The target was tetratricopeptide repeat protein 9C.

Target sequence: MEPVNYERVREYSQKVLERQPNNAKALYRAGVAFFHLQDYDQARHYLLAAINRQPKDANVRRYLQLTQSELSSYHRKEKQLYLGMFG

Starting nanobody binder, numbered sequentially along the chain: DVQLQASGGGSVQAGGSLRLSCVASQNDISDYAMGWYRQVPGSQRERVALIVNDDISYAGSVEGRFTISRDNAKNSIYLQMNNLKPEDSAVYYCRAFDGRNYWGQGTQVTVSS

This is the structural model for those sequences.
């Protein structure tokens, strides 16, 4: 499996969304691209839009769960940074 | 719950290669997002490589040198690590994720100058 160029995936997905703002596949691929680019706020935005179009899609749900886990971990790491100053 | 067993760590000199393996049991790896993480003492675990569905990504520090792969028939993921550097020294963990984290036991990788 070759590495994916997620910047290009983001660009192409967003061009589709300019014409078809509710295209579920493009919403999903934009969310996936932002996730792998580590922009989890944007990933969550697009993945939430994708799940609203396809509520039972297992692939969308998996990425949404991953994204939520990364966002939760960011807040926990921020708290641990303060506590780690004394350990 | 899925159980993960990582292996393949060891000591190598800089420029060398190692191949890590992670075998899953109790559940199929196709039901999980899978990845490799590493940790040095005193630091948080950092993501090295990830497979989610059919999408793969790497940490920038290892891209071009490390390759993650998946073999569903062997219920395993692998990390081929080439051109190893001393800064790659860490305990490497495999991870499965389905909304909860499942971690394997770590395998030590030590790269000497």
């Amino acid at each position: 499996m070759e590495p994916v160029n997620y910047e290009r995936v983001r660009e192409y997905s967003q061009k589709v969304l300019e014409r078809q703002p509710n295209n579920a596949k493009a919403l999903y691929r934009a969310g996936v691209a932002f996730f792998h680019l580590q922009d989890y706020d944007q990933a969550r935005h697009y993945l939430l839009a994708a799940i609203n179009r396809q509520p039972k899609d297992a692939n969308v749900r998996r990425y949404l769960q991953l994204t939520q886990s990364e966002l939760s971990s960011y807040h926990r790491k921020e708290k641990q940074l303060y506590l780690g100053m004394f350990g | 719950d899925v159980q993960l067993q990582a292996s393949g760590g060891g000591s190598v000199q800089a420029g060398g290669s190692l191949r890590l393996s992670c075998v899953a049991s109790q559940n199929d790896i196709s039901d999980y997002a899978m990845g490799w993480y590493r940790q040095v003492p005193g630091s948080q675990r950092e993501r090295v490589a990830l497979i989610v569905n059919d999408d793969i990504s790497y940490a920038g520090s290892v891209e071009g040198r490390f390759t993650i792969s998946r073999d569903n028939a062997k219920n395993s993921i692998y990390l081929q690590m080439n051109n190893l550097k001393p800064e790659d020294s860490a305990v490497y963990y495999c991870r499965a994720f389905d909304g909860r984290n499942y971690w394997g036991q770590g395998t030590q990788v030590t790269v000497s100058s």

All structures and binding effects described here were predicted computationally, not measured.

## Variant 1

Binder Asp28 was mutated to Ile, Ile29 to Val and Asn53 to Gly. Only Asn53, in CDR2, had steady contacts, hydrogen-bonding to target Tyr28 and Arg62 and resting against Asn59. Following these mutations, the predicted complex was less stable, and the starting design remained the parent. Gly53 only grazed target Asn59, and binder Ser30 lost its backbone hydrogen bond to target Arg62. Contacts gained elsewhere apparently did not compensate.

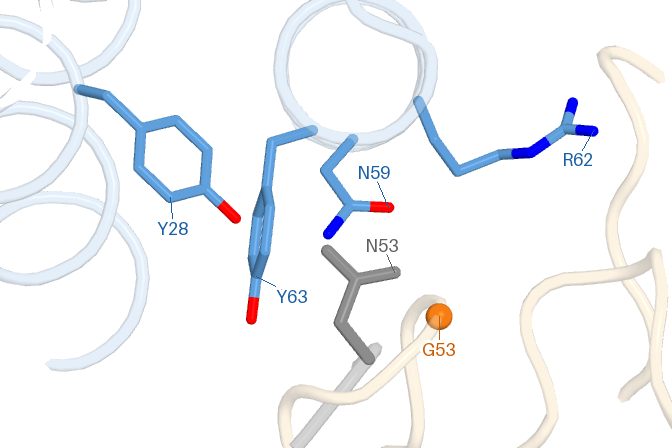
Asn53 to Gly, with the old residue gray, the new orange, and target Tyr28, Asn59, Arg62 and Tyr63 blue. These views use one predicted model apiece and draw its polar contacts as dashes; only those that persist from model to model count as bonds in the text.

## Variant 2

Binder Asn53 to Gly was combined with Asp54 to Glu and Asp98 to Arg. Asp54 had no steady contact, and Asp98, in CDR3, grazed target Gln65. Through these mutations, predicted affinity fell sharply. No reliable binding geometry emerged, leaving the cause unresolved.

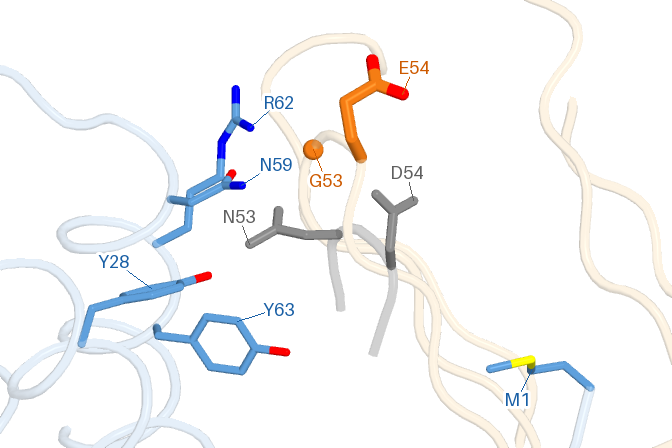
Asn53 to Gly and Asp54 to Glu, with target Tyr28, Asn59 and Arg62.

## Variant 3

The binder mutations were Tyr32 to Lys, Val52 to Ala and Phe97 to Leu. Tyr32 had brushed target Arg62, Val52 had packed against target Arg62, Tyr63 and Leu66, and Phe97 against target Gln65, Leu66 and Ser69. After these changes, the binder was predicted to bind far more loosely. Its placement was uncertain, but smaller side chains may have left target Leu66 poorly covered.

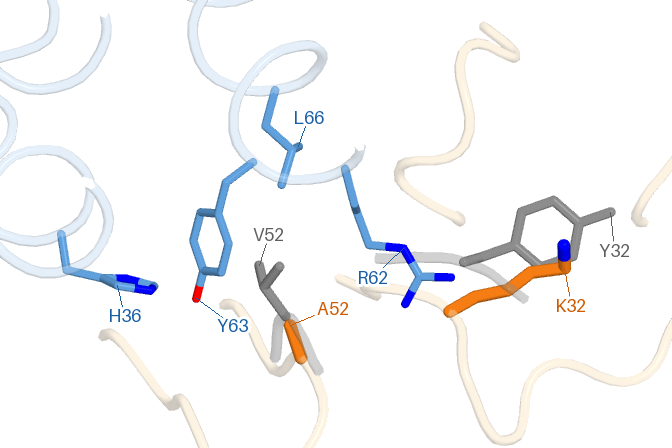
Val52 to Ala and Tyr32 to Lys on the parent's pose, with target Arg62, Tyr63 and Leu66.

## Variant 4

Binder Ser30, whose backbone bonded to target Arg62, was mutated to Ile, alongside Val52 to Thr and Phe97 to Ile at the contacts with target Leu66. Modelled engagement waned greatly. No convincing complex formed, perhaps because polar threonine and nonaromatic isoleucine suited this hydrophobic patch poorly.

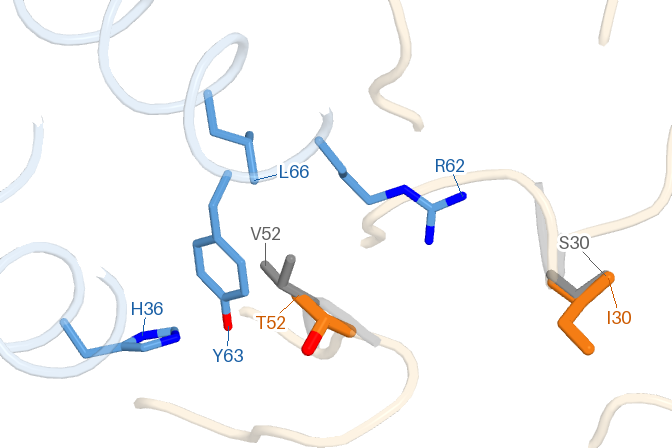
Val52 to Thr and Ser30 to Ile on the parent's pose, with target Arg62, Tyr63 and Leu66.

## Variant 5

Binder CDR2 received Leu50 to Asn, Val52 to Trp and Asn53 to Glu. Leu50 had rested against target Phe35. These mutations were expected to weaken binding severely. The binder could not be placed reliably; lost hydrophobic contact and crowding by tryptophan were plausible causes.

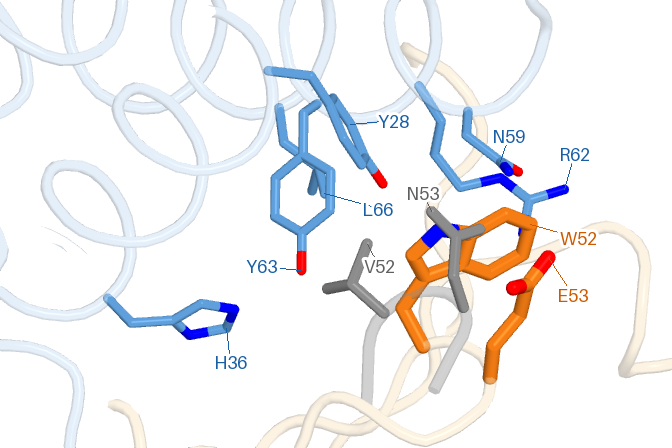
Val52 to Trp and Asn53 to Glu on the parent's pose, with target Tyr28, Arg62 and Tyr63.

## Variant 6

Binder Leu50 was mutated to Ser, Asp54 to Glu and Asp55 to Trp. Asp55 had formed a salt bridge with target Arg29 and a hydrogen bond with target Tyr63. The predicted outcome was a large loss of engagement. No clear binding mode remained, possibly because a hydrophobic contact became polar while a polar one became bulky.

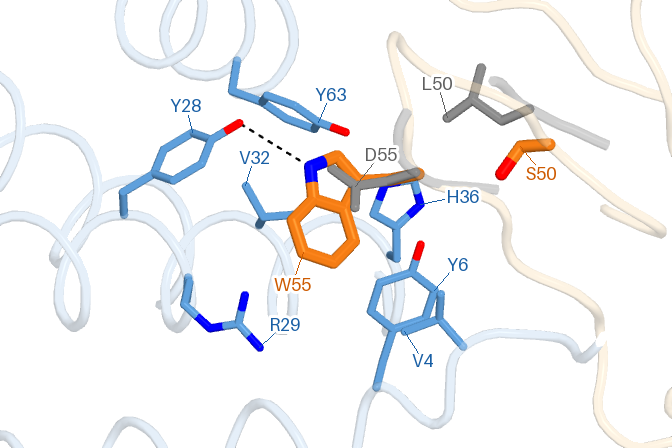
Asp55 to Trp and Leu50 to Ser, with target Arg29, Val32, His36 and Tyr63.

## Variant 7

Binder Ala33, a CDR1 residue touching target Leu66, was mutated to Asp, together with Asn53 to Ser and Phe97 to Trp. Following these mutations, the modelled complex was less stable. The binder sat differently, with Asp33 salt-bridged to target Arg61 and Trp97 against target Arg61 and Gln65. A charge beside the target's leucine may have disfavored the earlier arrangement.

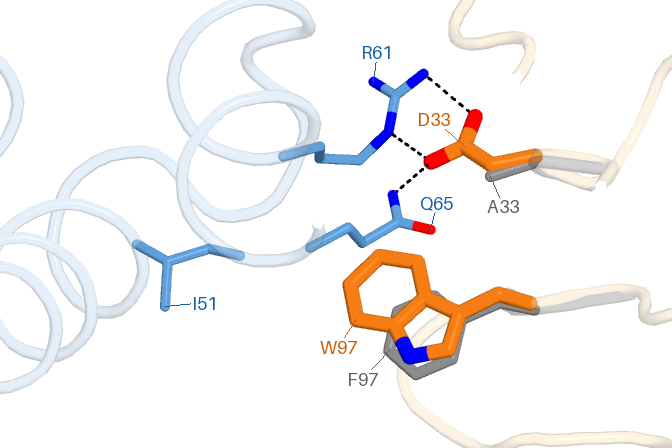
Phe97 to Trp and Ala33 to Asp, with the parent overlaid on the new pose, near target Arg61 and Gln65.

## Variant 8

The binder received Tyr32 to Glu, Ala33 to Phe and Leu50 to Tyr, at positions beside target Arg62, Leu66 and Phe35, respectively. With these modifications, computed affinity fell steeply. The geometry was unresolved, but two added aromatic rings may have overfilled the interface.

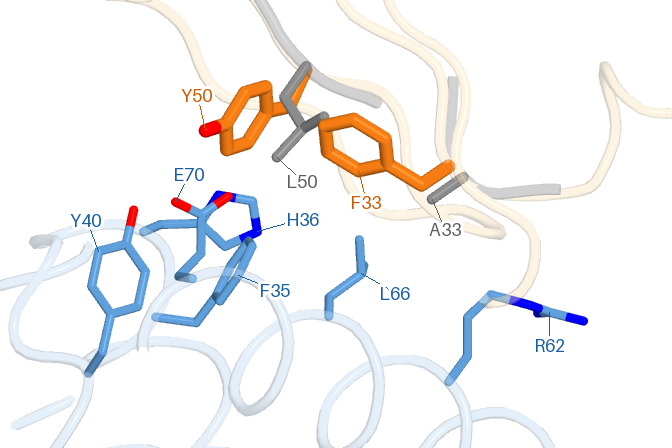
Leu50 to Tyr and Ala33 to Phe, with target Phe35 and Leu66.

## Variant 9

Binder Ser30 was mutated to Glu, Ala33 to Tyr and Asp55 to Ile. Their target partners had included Arg62, Leu66 and Tyr63, respectively. Afterward, predicted binding was far looser, with no dependable placement. Bulk at position 33 and loss of the Asp55 carboxylate could each have contributed.

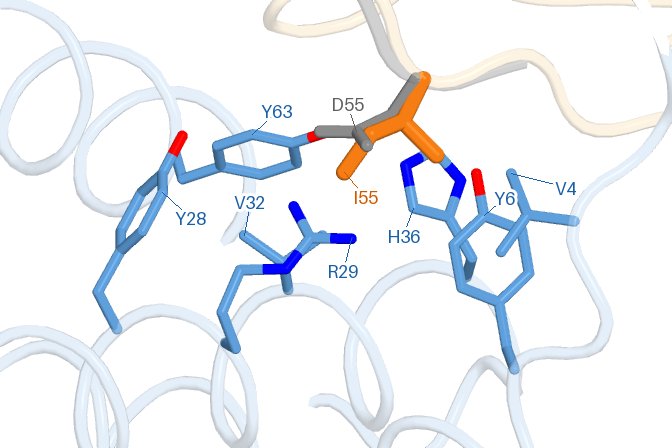
Asp55 to Ile on the parent's pose, with target Arg29, His36 and Tyr63.

## Variant 10

The binder mutations were Asp31 to Glu, Tyr58 to Ala and Asp98 to Leu. Asp31 had made a backbone hydrogen bond to target Arg62, while the others made little or no contact. Predicted engagement waned. Glu31 kept that bond, but binder Ser30 and Val52 lost contact with target Arg62, perhaps outweighing a new salt bridge between binder Arg95 and target Glu70.

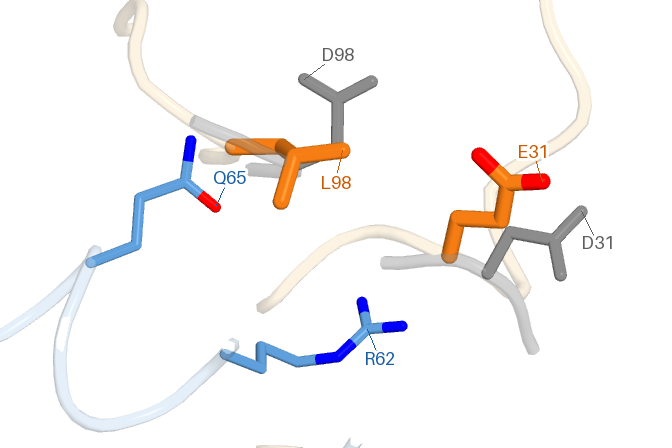
Asp31 to Glu and Asp98 to Leu, with target Arg62 and Gln65.

## Variant 11

Binder Asp28 was mutated to Ile, Asn53 to Gly and Asp98 to Arg. In the parent, still the starting design, Asp28 had no steady partner, Asn53 bonded to target Tyr28 and Arg62, and Asp98 grazed target Gln65. The combination was expected to improve binding, and it became the parent.

Arg98 lay against target Arg62, Gln65 and Leu66 and hydrogen-bonded to Gln65. Binder Arg95 gained a salt bridge to target Glu70, although binder Asp31 lost its bond to target Arg62. Arginine's long side chain probably reached helix surface that aspartate could not. However, variant 2 shared both Gly53 and Arg98, so the benefit appeared to depend on position 28 or 54.

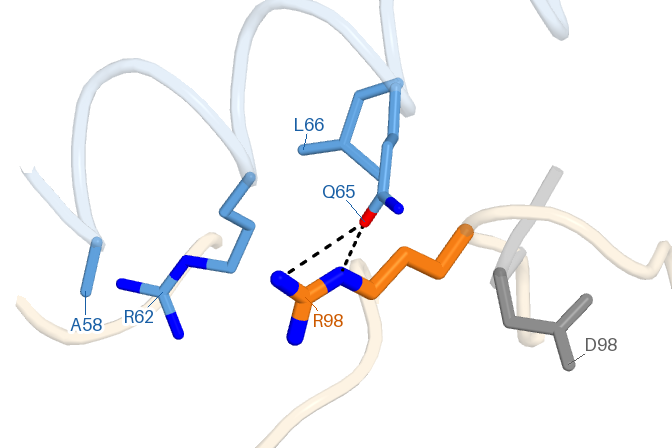
Asp98 to Arg, with the parent overlaid on the new pose, near target Arg62, Gln65 and Leu66.

## Variant 12

The new parent received Val52 to Leu, Gly53 to Ser and Gly99 to Arg. Val52 had contacted target Tyr63 and Leu66, while the glycines skimmed target Arg62 and Ser69. The computed outcome was a large loss of engagement. No trustworthy geometry emerged; all three residues grew, suggesting crowding.

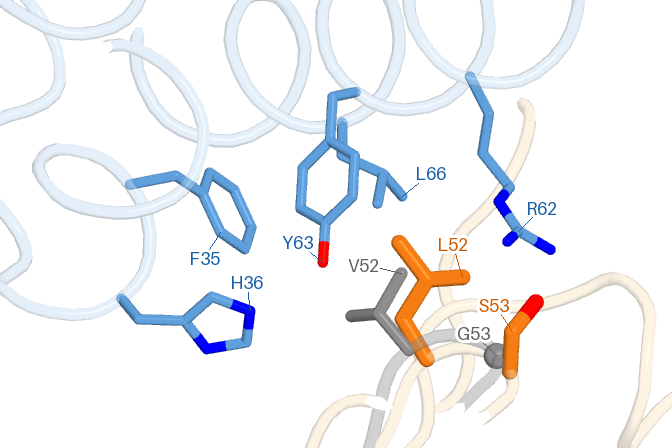
Val52 to Leu and Gly53 to Ser on the parent's pose, with target Arg62, Tyr63 and Leu66.

## Variant 13

Binder Asp55 was mutated to Lys, Phe97 to Met and Arg98 to Tyr. Asp55 had bonded to target Tyr63, Phe97 had lain against target Phe35, Leu66 and Glu70, and Arg98 had bonded to target Gln65. Following these mutations, the predicted complex was far less stable. Its structure was uncertain, but charge reversal and altered CDR3 packing were both possible causes.

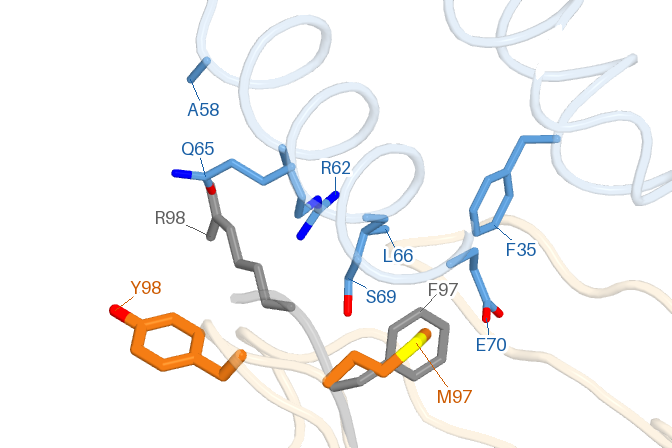
Arg98 to Tyr and Phe97 to Met on the parent's pose, with target Phe35, Gln65 and Leu66.

## Variant 14

The binder mutations were Ile29 to Val in CDR1, and Gly99 to Ser and Arg100 to Lys in CDR3. Gly99 had brushed target Ser69, and the others lacked steady contacts. Through these changes, predicted affinity rose, and the variant became the parent. None of the new residues touched the target steadily, so contacts did not explain the gain.

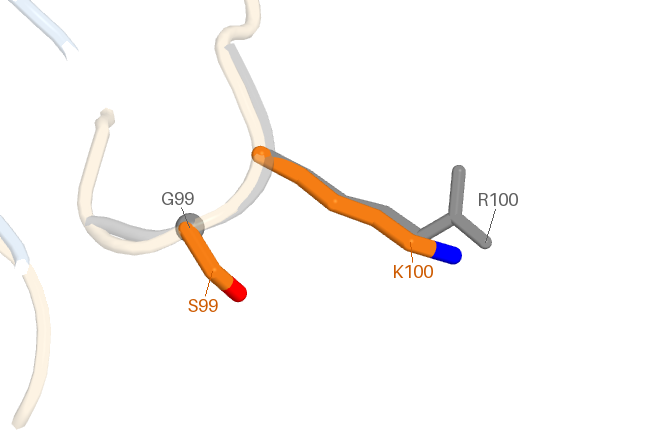
Gly99 to Ser and Arg100 to Lys, with no target residue near enough to draw.

## Variant 15

Binder Val29 was returned to Ile and Gly53 to Asn, alongside Ala33 to Val. Ala33 had rested on target Leu66, and Gly53 had grazed target Arg62. After these mutations, the binder was predicted to bind far more loosely. Val33 and Asn53 both engaged target Arg62, but binder Arg98 lost it, and binder Phe97 left target Phe35 and Glu70 for Gln65 and Ser69. The added bulk may have displaced CDR3.

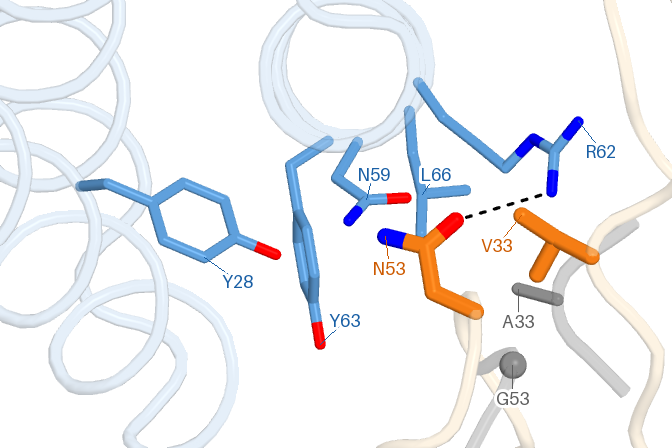
Gly53 to Asn and Ala33 to Val, with target Asn59, Arg62 and Leu66.

## Variant 16

Binder Ser57 was mutated to His, Tyr58 to Leu and Phe97 to Leu. Ser57 had touched target Tyr6 and hydrogen-bonded to target His36, while Tyr58 met target Pro3. Modelled engagement waned sharply, leaving no reliable placement. Histidine may have been too large, and the leucines poor substitutes for aromatic rings.

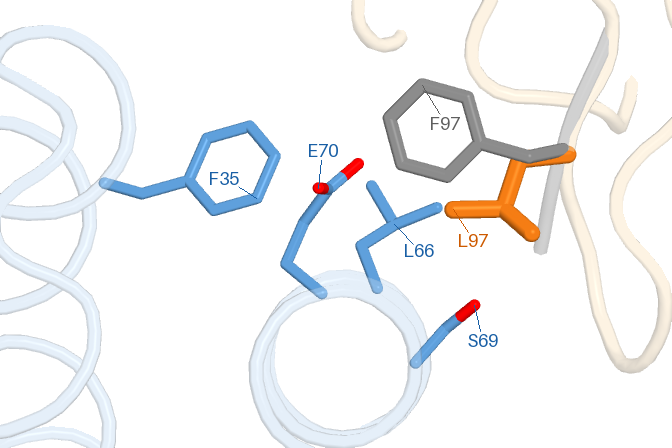
Phe97 to Leu on the parent's pose, with target Phe35, Leu66 and Glu70.

## Variant 17

The binder received Ser57 to Asp, Tyr58 to Arg and Arg98 to Gln, replacing partners of target His36, Pro3 and Gln65, respectively. These mutations were expected to weaken binding greatly. The binding mode was unclear, though new charges in CDR2 or shorter reach in CDR3 could have been responsible.

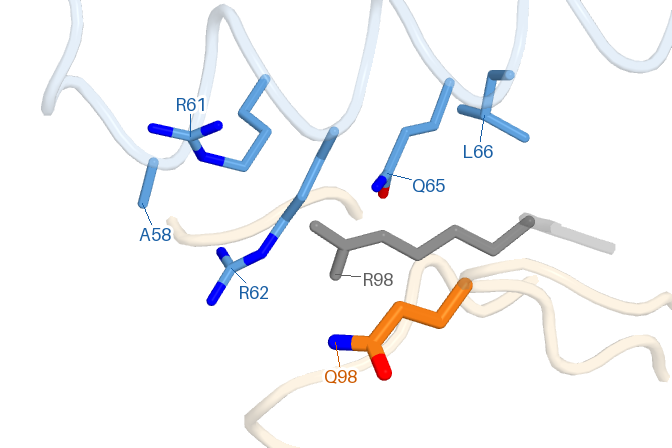
Arg98 to Gln, with target Arg62, Gln65 and Leu66.

## Variant 18

Binder Asp31, which grazed target Arg62, was mutated to Gln, with Ala33 to Val beside target Leu66 and Ser57 to Thr beside target His36. The predicted outcome was a large loss of engagement. No convincing complex emerged, suggesting that position 33 or 57 lacked room for a branched side chain.

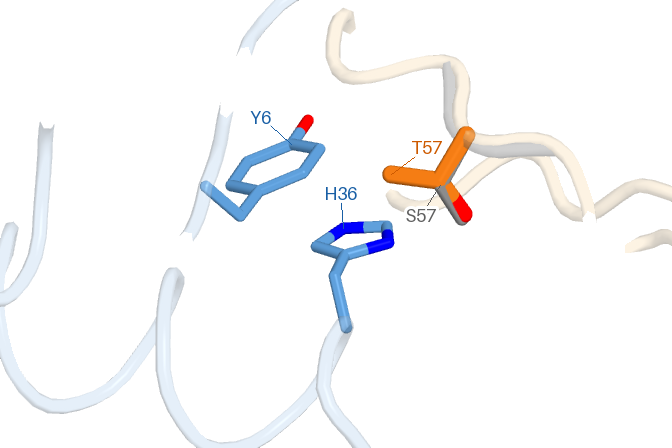
Ser57 to Thr on the parent's pose, with target Tyr6 and His36.

## Variant 19

Binder Ala33 was mutated to Val, Arg98 to His and Ser99 to Gly. Ala33 and Arg98 had both touched target Leu66, whereas Ser99 had no steady partner. Following these mutations, the modelled complex was far less stable. The binder shifted, Val33 met target Arg62 and Leu66, His98 made no steady contact, and Asp55 lost its bond to target Tyr63. Valine's bulk and histidine's shorter reach may both have contributed.

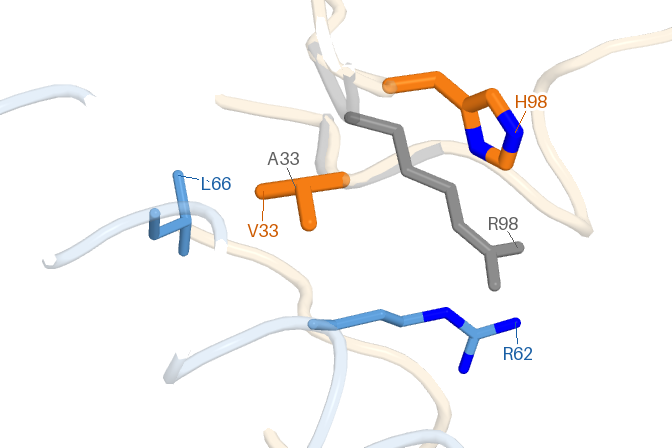
Arg98 to His and Ala33 to Val, with the parent overlaid on the new pose, near target Arg62 and Leu66.

## Final design

Variant 14 was the best overall and was predicted to bind far better than the start. It carried Asp28 to Ile, Ile29 to Val, Asn53 to Gly, Asp98 to Arg, Gly99 to Ser and Arg100 to Lys.

Final sequence: DVQLQASGGGSVQAGGSLRLSCVASQNIVSDYAMGWYRQVPGSQRERVALIVGDDISYAGSVEGRFTISRDNAKNSIYLQMNNLKPEDSAVYYCRAFRSKNYWGQGTQVTVSS

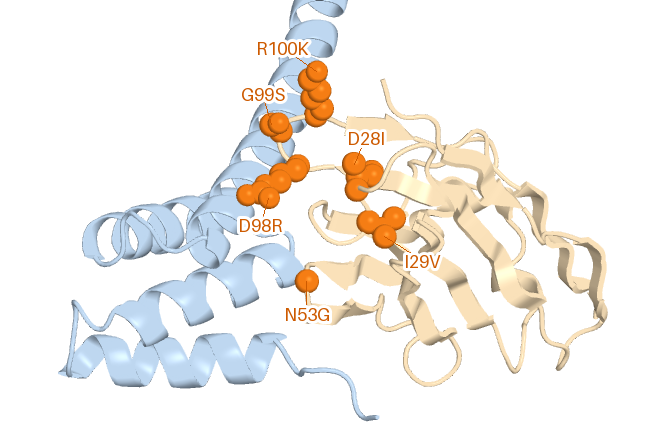
The final complex, with the target pale blue, the binder pale orange and side chains that differ from the start as orange spheres.

The predictions favored a closely fitted hydrophobic core, with binder Ala33, Leu50, Val52 and Phe97 covering target Phe35, Tyr63 and Leu66. Around it, they favored polar partners: binder Asp55 for target Tyr63, a small serine at 57 for target His36, Arg95 for target Glu70, and a long arginine at 98 along target Arg62, Gln65 and Leu66. Glycine at binder position 53 suited this final context.

Changes to avoid in the binder included enlarging Ala33 or Ser57, resizing Val52, introducing polarity at Leu50 or Val52, and replacing Asp55, Phe97 or Arg98. Because every variant combined three mutations, these predicted preferences were inferred from combinations rather than established for single residues.